The target is a UBC core domain-containing protein from Amniota.

Target sequence: MTLECMIIGPPRTNYENRIYSLKVECGPKYPEAPPSVRFVTKINMNGINNSSGMVGARSIPVLAKWQNSYSIKVVLQELRHLMMSKENMKLPQPPEGQTYSH

Starting minibinder: MSSEEIAFELVREFAEQKVRVLRAMKELEEHKDEVSEGLFEEFKRDAKEFERVLDEFMKALAKHSNIEFFDDDDGEIVVSFRKKNQ

Structure prediction before any mutation:
């Protein structure tokens, strides 16, 4: 099952006022296993493969320490929160609106 | 296009309008010394009301579809949509 999601980049970051589209895939073992998450909109962010948009399961705490009580909302909230972190907030970003070719 | 795909594209359109309002507010803030305080406060109030109305449209669309709309305390929109093969 695949969900289409959007995050609006938070203020005071280089993501500010950009719409980030994501695809979240819930495999057959979901929610016992974490979902796979991929950005469709190009992004430069630690923990995301900048060539594919794949979110590294070991790089993002909510996925690395997954619990079967977590929801897709929690995953999206964590990703947006990480955009505001010191390591990510000022990373140079690709031109707005570009997407990965998948 | 299915009705759910249409609803999600409409939510995307409203999200894009919200982003345009946020950009306009930022532009005005950067030039606030070039306009009267009364004009600045009036625009800010009206822009916030417009933003709120856009959020209400997105919530209404989500309520009648398989779209979940939720907002954090810091005012950002996160939208989830489940795609069906039909």
């Amino acid at each position: 099952m695949t969900l289409e999601c959007m995050i609006i980049g938070p203020p005071r970051t280089n993501y500010e006022n950009r719409i980030y589209s994501l695809k979240v895939e819930c495999g057959p073992k979901y929610p016992e296993a974490p979902p796979s998450v991929r950005f469709v909109t190009k992004i430069n962010m630690n923990g995301i493969n900048n060539s594919s948009g794949m979110v590294g399961a070991r790089s993002i705490p909510v996925l690395a320490k997954w619990q079967n009580s977590y929801s897709i909302k929690v995953v999206l909230q964590e990703l947006r929160h990480l955009m505001m972190s010191k390591e990510n907030m000022k990373l140079p970003q690709p031109p707005e609106g570009q997407t990965y070719s998948h | 296009m299915s009705s759910e795909e249409i609803a999600f594209e409409l939510v995307r359109e409203f999200a894009e309008q919200k982003v345009r309002v946020l950009r306009a507010m930022k532009e005005l803030e950067e030039h606030k010394d070039e306009v009267s305080e009364g004009l600045f406060e009036e625009f800010k109030r009206d822009a916030k009301e417009f933003e709120r109305v856009l959020d209400e449209f997105m919530k209404a669309l989500a309520k009648h579809s398989n779209i979940e709309f939720f907002d954090d305390d810091d005012g950002e929109i996160v939208v989830s949509f489940r795609k069906k093969n039909q």

Every structure and binding outcome here is computed, and none has been measured.

Does the binder mutation D72Q weaken predicted binding compared with the starting design, our first reference? Asp72, in strand 1, hydrogen-bonds to target Gln77.

Result: No, predicted binding is comparable, and the reference stays. Gln72 bonds to target Arg80 instead, apparently an even trade.

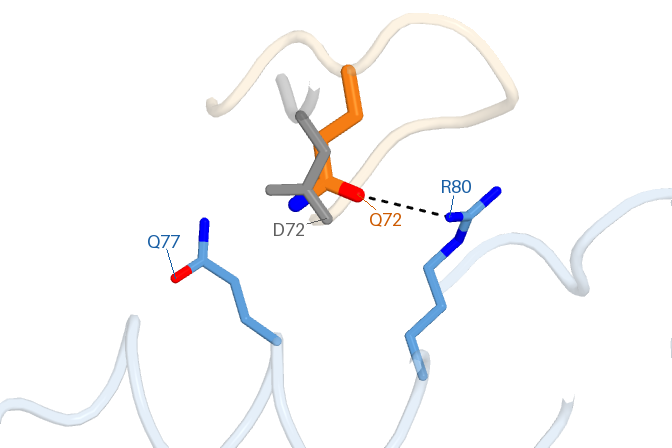
D72Q near target Gln77 and Arg80, with the old side chain gray, the new orange and target residues blue. Here and below, any dashes link polar atoms that lie close in one sampled model; the discussion ignores those that don't recur across predictions.

Would ordering E51S+F81M give a better binder? Glu51, in helix 2, has no lasting target contact; Phe81, in strand 2, pairs backbones with target Glu4.

Result: No, an equivalent one is predicted, so neither is kept. Met81 reaches target Leu3, Cys5 and Ile72, but losses elsewhere, including a salt bridge to target Arg80, may cancel that gain.

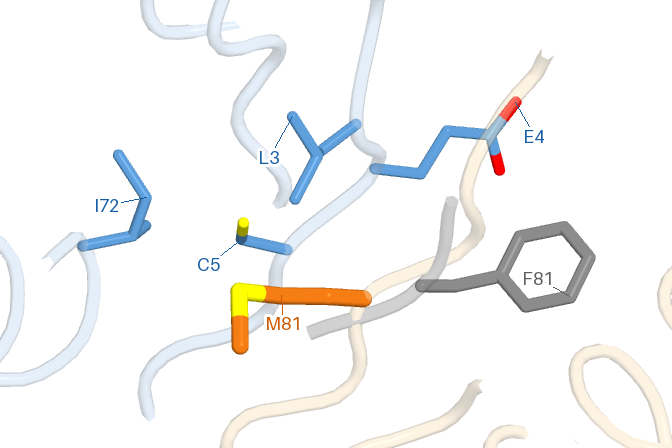
F81M with target Leu3, Glu4, Cys5 and Ile72.

Is modelled binding gained or reduced with K83P? Loop residue Lys83 makes a backbone hydrogen bond to target Thr2 and a salt bridge to target Glu4.

Result: Neither, as modelled; the reference stands. Pro83 loses both interactions, suggesting they contribute little.

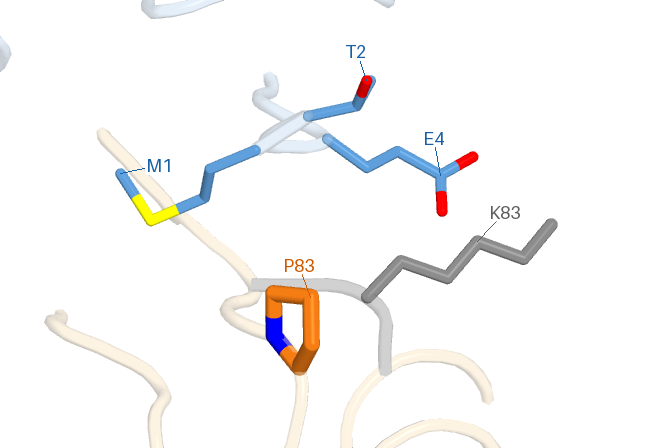
K83P beside target Met1, Thr2 and Glu4.

With V19W+V79F, is computed binding tightened or loosened? Val19, in helix 1, nestles against target Ile8, Asn17 and Ile19. Val79, in strand 2, pairs backbones with target Met6.

Result: Greatly loosened, by prediction, and both are dropped. No reliable bound arrangement emerges. One or both aromatic rings may be too large for the space a valine fills.

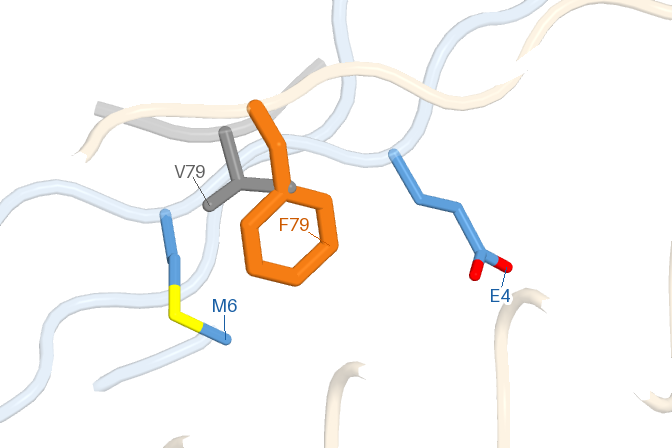
V79F beside target Glu4 and Met6.

Would R23M+E76M+V79P+S80Q compromise the binder's hold? Arg23 and Glu76 form salt bridges with target Glu96 and Arg80, respectively. Val79 pairs with target Met6, while Ser80 only grazes the target.

Result: Yes, severely in the prediction, so the set is discarded. Both bridges vanish, as does the backbone bond at 79. Proline lacks the amide hydrogen used in strand pairing, making it a plausible culprit, though not an isolated one.

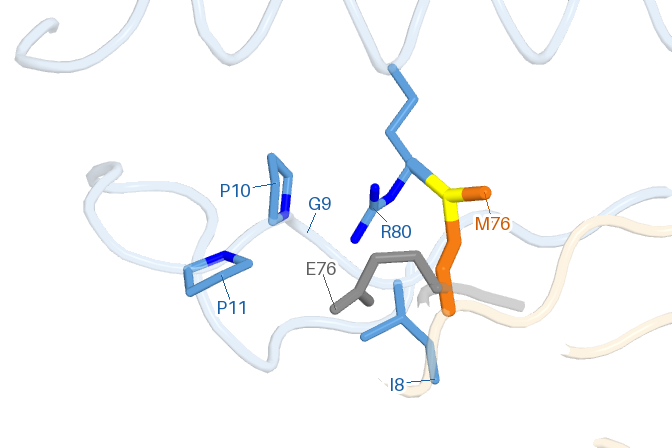
E76M with target Ile8, Pro11 and Arg80.

Is V11I+R23K+I77V+F81M predicted to bind more poorly than the reference? Val11 brushes target Met6, Arg23 bonds to target Asn17 and Glu96, Ile77 leans on target Ile8, and Phe81 pairs with target Glu4.

Result: No, it is predicted to bind more strongly and becomes the reference. Lys23 retains the salt bridge, Met81 retains the pairing, and Val77 meets target Arg80. Binder Arg12 and Asp72 gain bridges to target Glu4 and Arg80, while binder Glu76 loses its own. These mild swaps may collectively improve the fit.

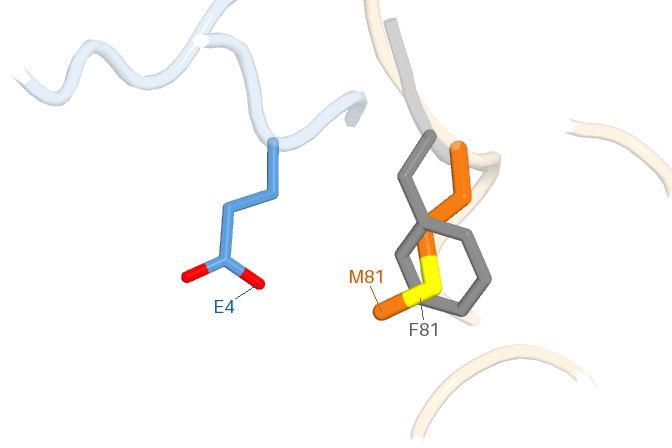
F81M beside target Glu4.

Would F8Y+K26G+F70L+M81W make a better binder to order? Phe8 rests on target Glu4 and Met6, Lys26 bridges to target Glu16, Phe70 contacts target Lys73 and Gln77, and Met81 pairs with target Glu4.

Result: No, a worse one is predicted, and it is set aside. Tyr8 and Trp81 preserve their positions' contacts, but Gly26 loses the bridge and Leu70 leaves target Gln77. Glycine may also destabilize helix 1.

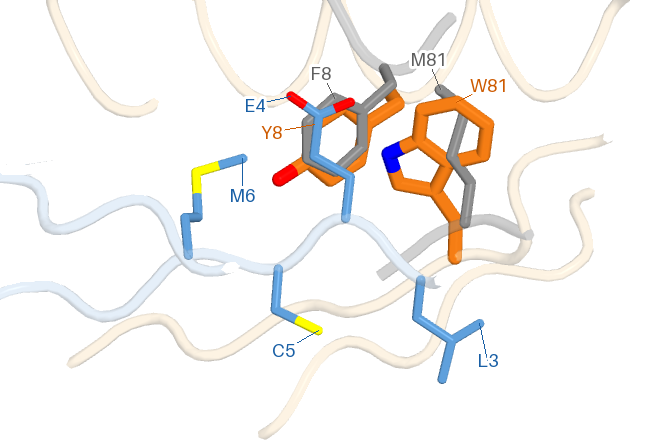
M81W and F8Y with target Leu3, Glu4, Cys5 and Met6.

Does modelled binding rise or fall with F8M+E76L+V78I? Phe8 lies against target Glu4 and Met6; Glu76 and Val78, in strand 2, only skim the target.

Result: Predicted binding is unchanged, as is the reference. Leu76 and Ile78 pair backbones with target Ile8 and Met6, while binder Met8 loses target Glu4. Extra hydrogen bonds need not bring a net gain.

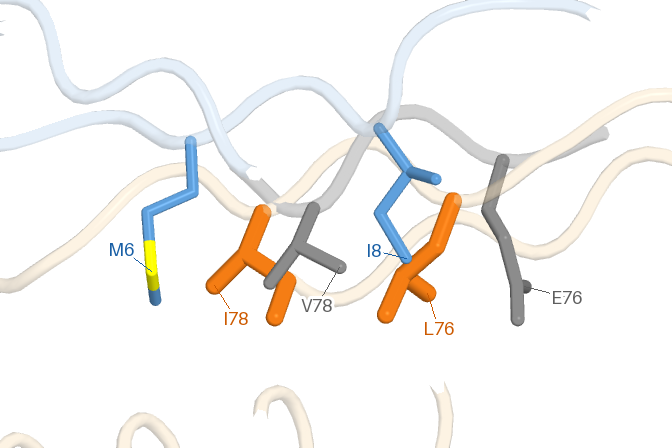
V78I and E76L with target Met6 and Ile8.

Does G75R+E76G+V77L tighten or loosen predicted binding? Of these strand 2 residues, only Val77 sits firmly against the target, at its Arg80.

Result: Seemingly neither, in the model, so none is kept. Leu77 takes over that contact while Arg75 and Gly76 stay peripheral, which may explain the tie.

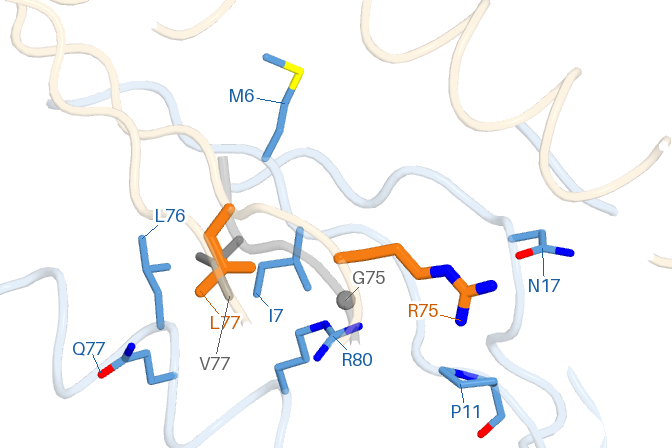
V77L and G75R with target Ile7, Pro11, Leu76 and Arg80.

Is L22R+D74Y+E76A+S80V likely to weaken the hold? Ser80 touches target Cys5, Leu22 grazes target Asn17, and both acidic residues brush target Arg80.

Result: Unlikely; the predicted hold stays level and the reference remains. Arg22 settles on target Asn17, Tyr74 on target Met84, Ala76 on target Arg80, and Val80 adds target Leu3. The contacts do not explain the lack of gain.

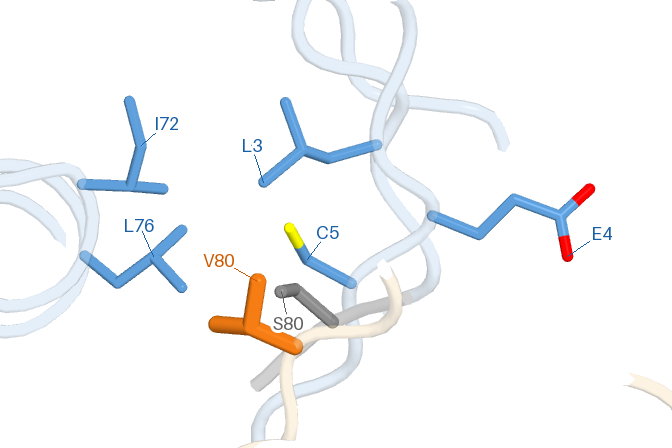
S80V with target Leu3, Cys5, Ile72 and Leu76.

Is F8L+K18L+K26V+V79E expected to be a poorer binder than the reference? Phe8 contacts target Glu4 and Met6, Lys18 grazes target Ile8, Lys26 bridges to target Glu16, and Val79 now rests on target Leu76.

Result: Yes, far poorer by prediction, and it is dropped. The binder cannot be placed reliably. A charge in the greasy surroundings of position 79 could be costly, though the other mutations may contribute.

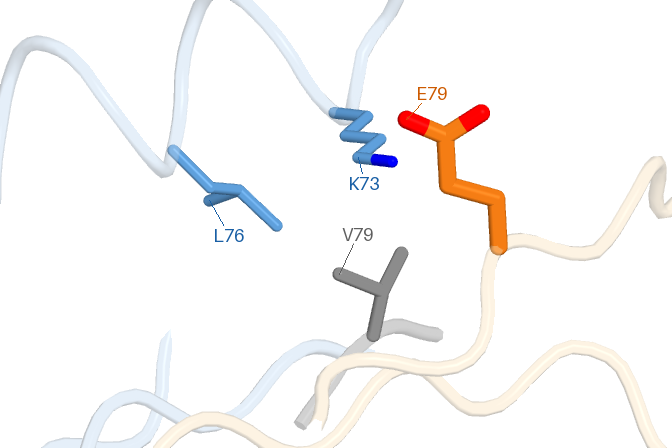
V79E, laid onto the reference's pose, with target Lys73 and Leu76.

Would ordering G75N get us a better binder? Gly75, in strand 2, has no persistent target partner.

Result: No, an equivalent one is expected, so glycine stays. Binder Glu76 regains its bridge to target Arg80, but the asparagine itself hardly engages.

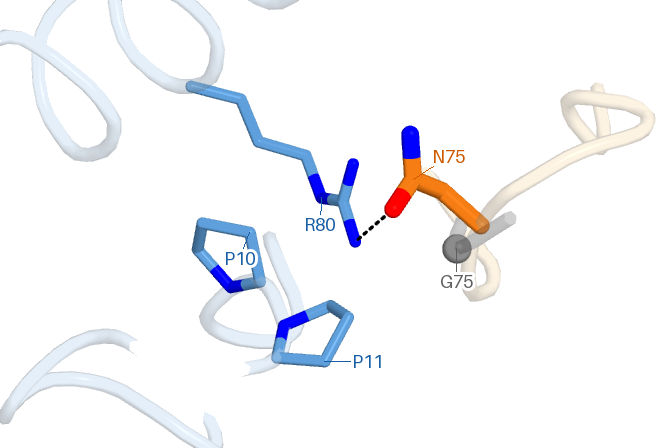
G75N near target Pro10, Pro11 and Arg80.

Is computed binding gained or reduced with F70S+E76G+K83P? Phe70 lies against target Lys73 and Gln77, and Glu76 is peripheral. Lys83 bonds to target Thr2 but sits near the like-charged target Lys23.

Result: Gained, in the prediction, and all three join the reference. The new residues make little contact, but binder Glu68 now reaches target Lys73. Removing the ring may open room for it, and losing Lys83 may ease repulsion; this step cannot separate those effects.

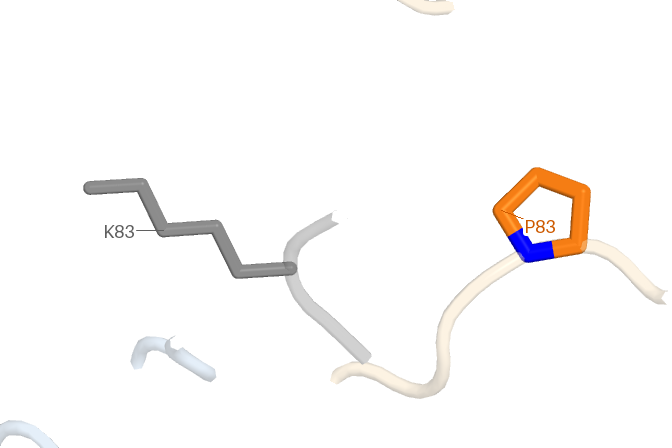
K83P, with the old binder laid onto the new pose and no target residue close enough to draw.

With D74E+V78I+V79A, is predicted binding tighter or looser? Loop residue Asp74 touches target Pro11 and bridges to target Arg80; both valines lightly contact target Leu76.

Result: Seemingly neither, as computed; the reference holds. Glu74 switches to target Arg12, Ile78 lies against the target's helix, and Ala79 pairs with target Met6. Position 79 apparently tolerates a smaller nonpolar residue.

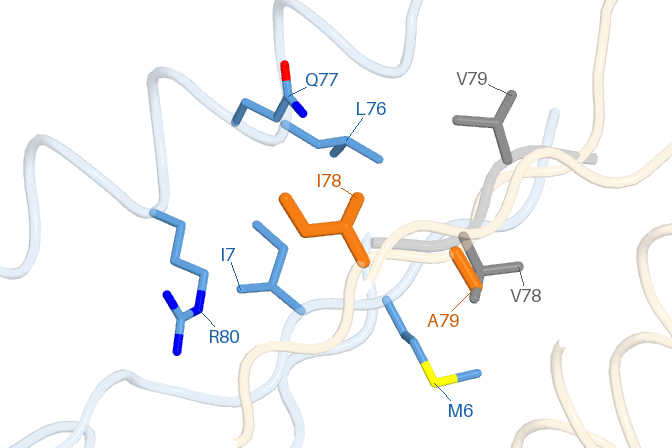
V78I and V79A with target Met6, Leu76, Gln77 and Arg80, the old binder laid onto the new pose.

Would K84P compromise the hold? Lys84 is a loop residue without a steady target contact.

Result: Unlikely; the modelled hold is similar, and lysine stays. Pro84 meets target Met1, perhaps too marginal a contact to matter.

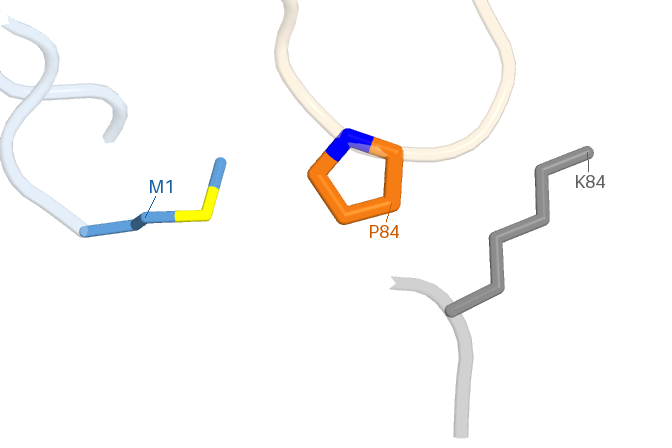
K84P beside target Met1, the old binder laid onto the new pose.

Is F8R+G75L+V78L+V79E expected to bind less well than the reference? Phe8 covers target Glu4, Cys5 and Met6; the other three make only glancing contacts.

Result: Yes, predicted binding is far weaker, and the set is rejected. The binder shifts. Arg8 bridges to target Glu4 but leaves target Met6, the leucines meet target Arg80 and Met6, and binder Glu79 scarcely engages. Putting charges at two hydrophobic positions is a likely cause.

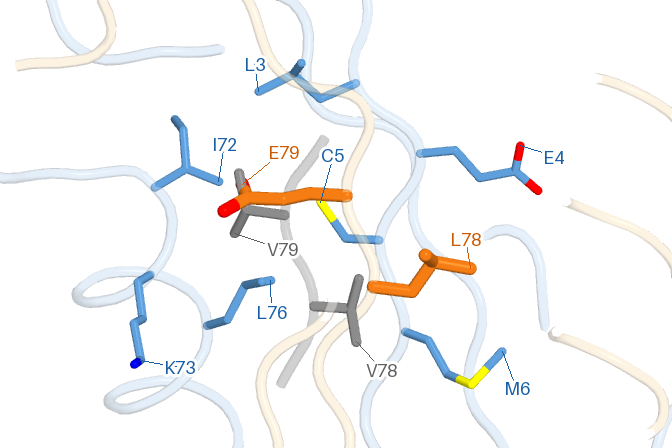
V78L and V79E with target Leu3, Glu4, Met6 and Leu76.

Would S65N+D71R be a better binder to order? Neither Ser65, in a loop, nor Asp71, in strand 1, steadily touches the target.

Result: Yes, a better binder is predicted, and it becomes the reference. Neither new residue makes steady contact either, so the contacts leave this gain unexplained.

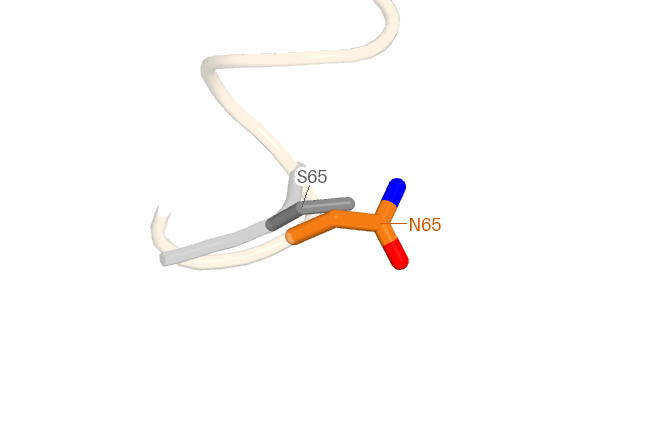
S65N, with no target residue close enough to draw.

With D72Q on this reference, is modelled binding tightened or loosened? Asp72 now forms a salt bridge with target Arg80.

Result: Tightened, by the look of the prediction, and the mutation is kept. Gln72 lies against target Arg80, and binder Asp74 gains contact with target Pro11. The same mutation makes little difference in the first step, so its value seems to depend on its surroundings.

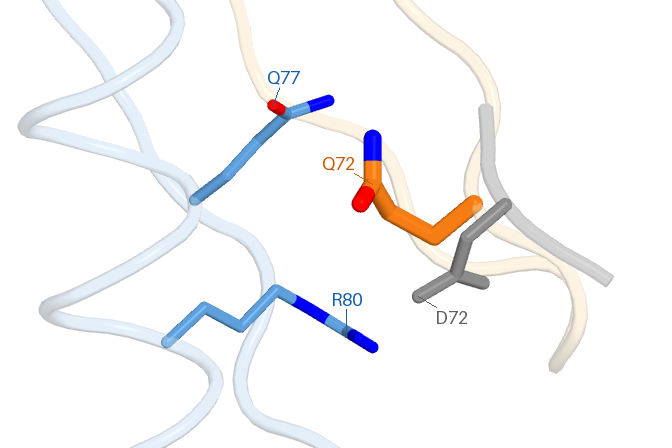
D72Q with target Gln77 and Arg80.

The best design overall carries V11I+R23K+S65N+F70S+D71R+D72Q+E76G+I77V+F81M+K83P. It is predicted to bind far better than the start, with a confidently modelled interface.

Final sequence: MSSEEIAFELIREFAEQKVRVLKAMKELEEHKDEVSEGLFEEFKRDAKEFERVLDEFMKALAKHNNIEFSRQDDGGVVVSMRPKNQ

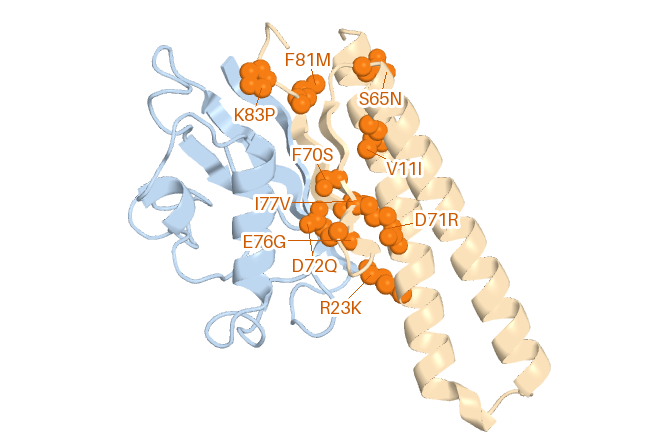
The final complex, target pale blue and binder pale orange, with side chains that differ from the start as orange spheres.

The predictions favor a binder that pairs a strand with the target: Val77, Val79 and Met81 bond to the backbones of target Ile8, Met6 and Glu4. Modest nonpolar side chains suit this strand, particularly valine or alanine at 79. On helix 1, hydrophobic Phe8 covers target Met6, and compact Val19 fits against target Ile8 and Ile19.

Around that core, they favor complementary charges. Binder Arg12, Lys23 and Lys26 meet target Glu4, Glu96 and Glu16, while binder Glu68 and Asp74 meet target Lys73 and Arg80. Neutral polar residues suit binder positions 70 and 72 in the final setting.

Above all, the predictions argue against glutamate, proline or a bulky ring at binder position 79. Enlarging Val19, charging position 8 and removing Lys26 also look risky, although each warning comes from mutations tested in combination.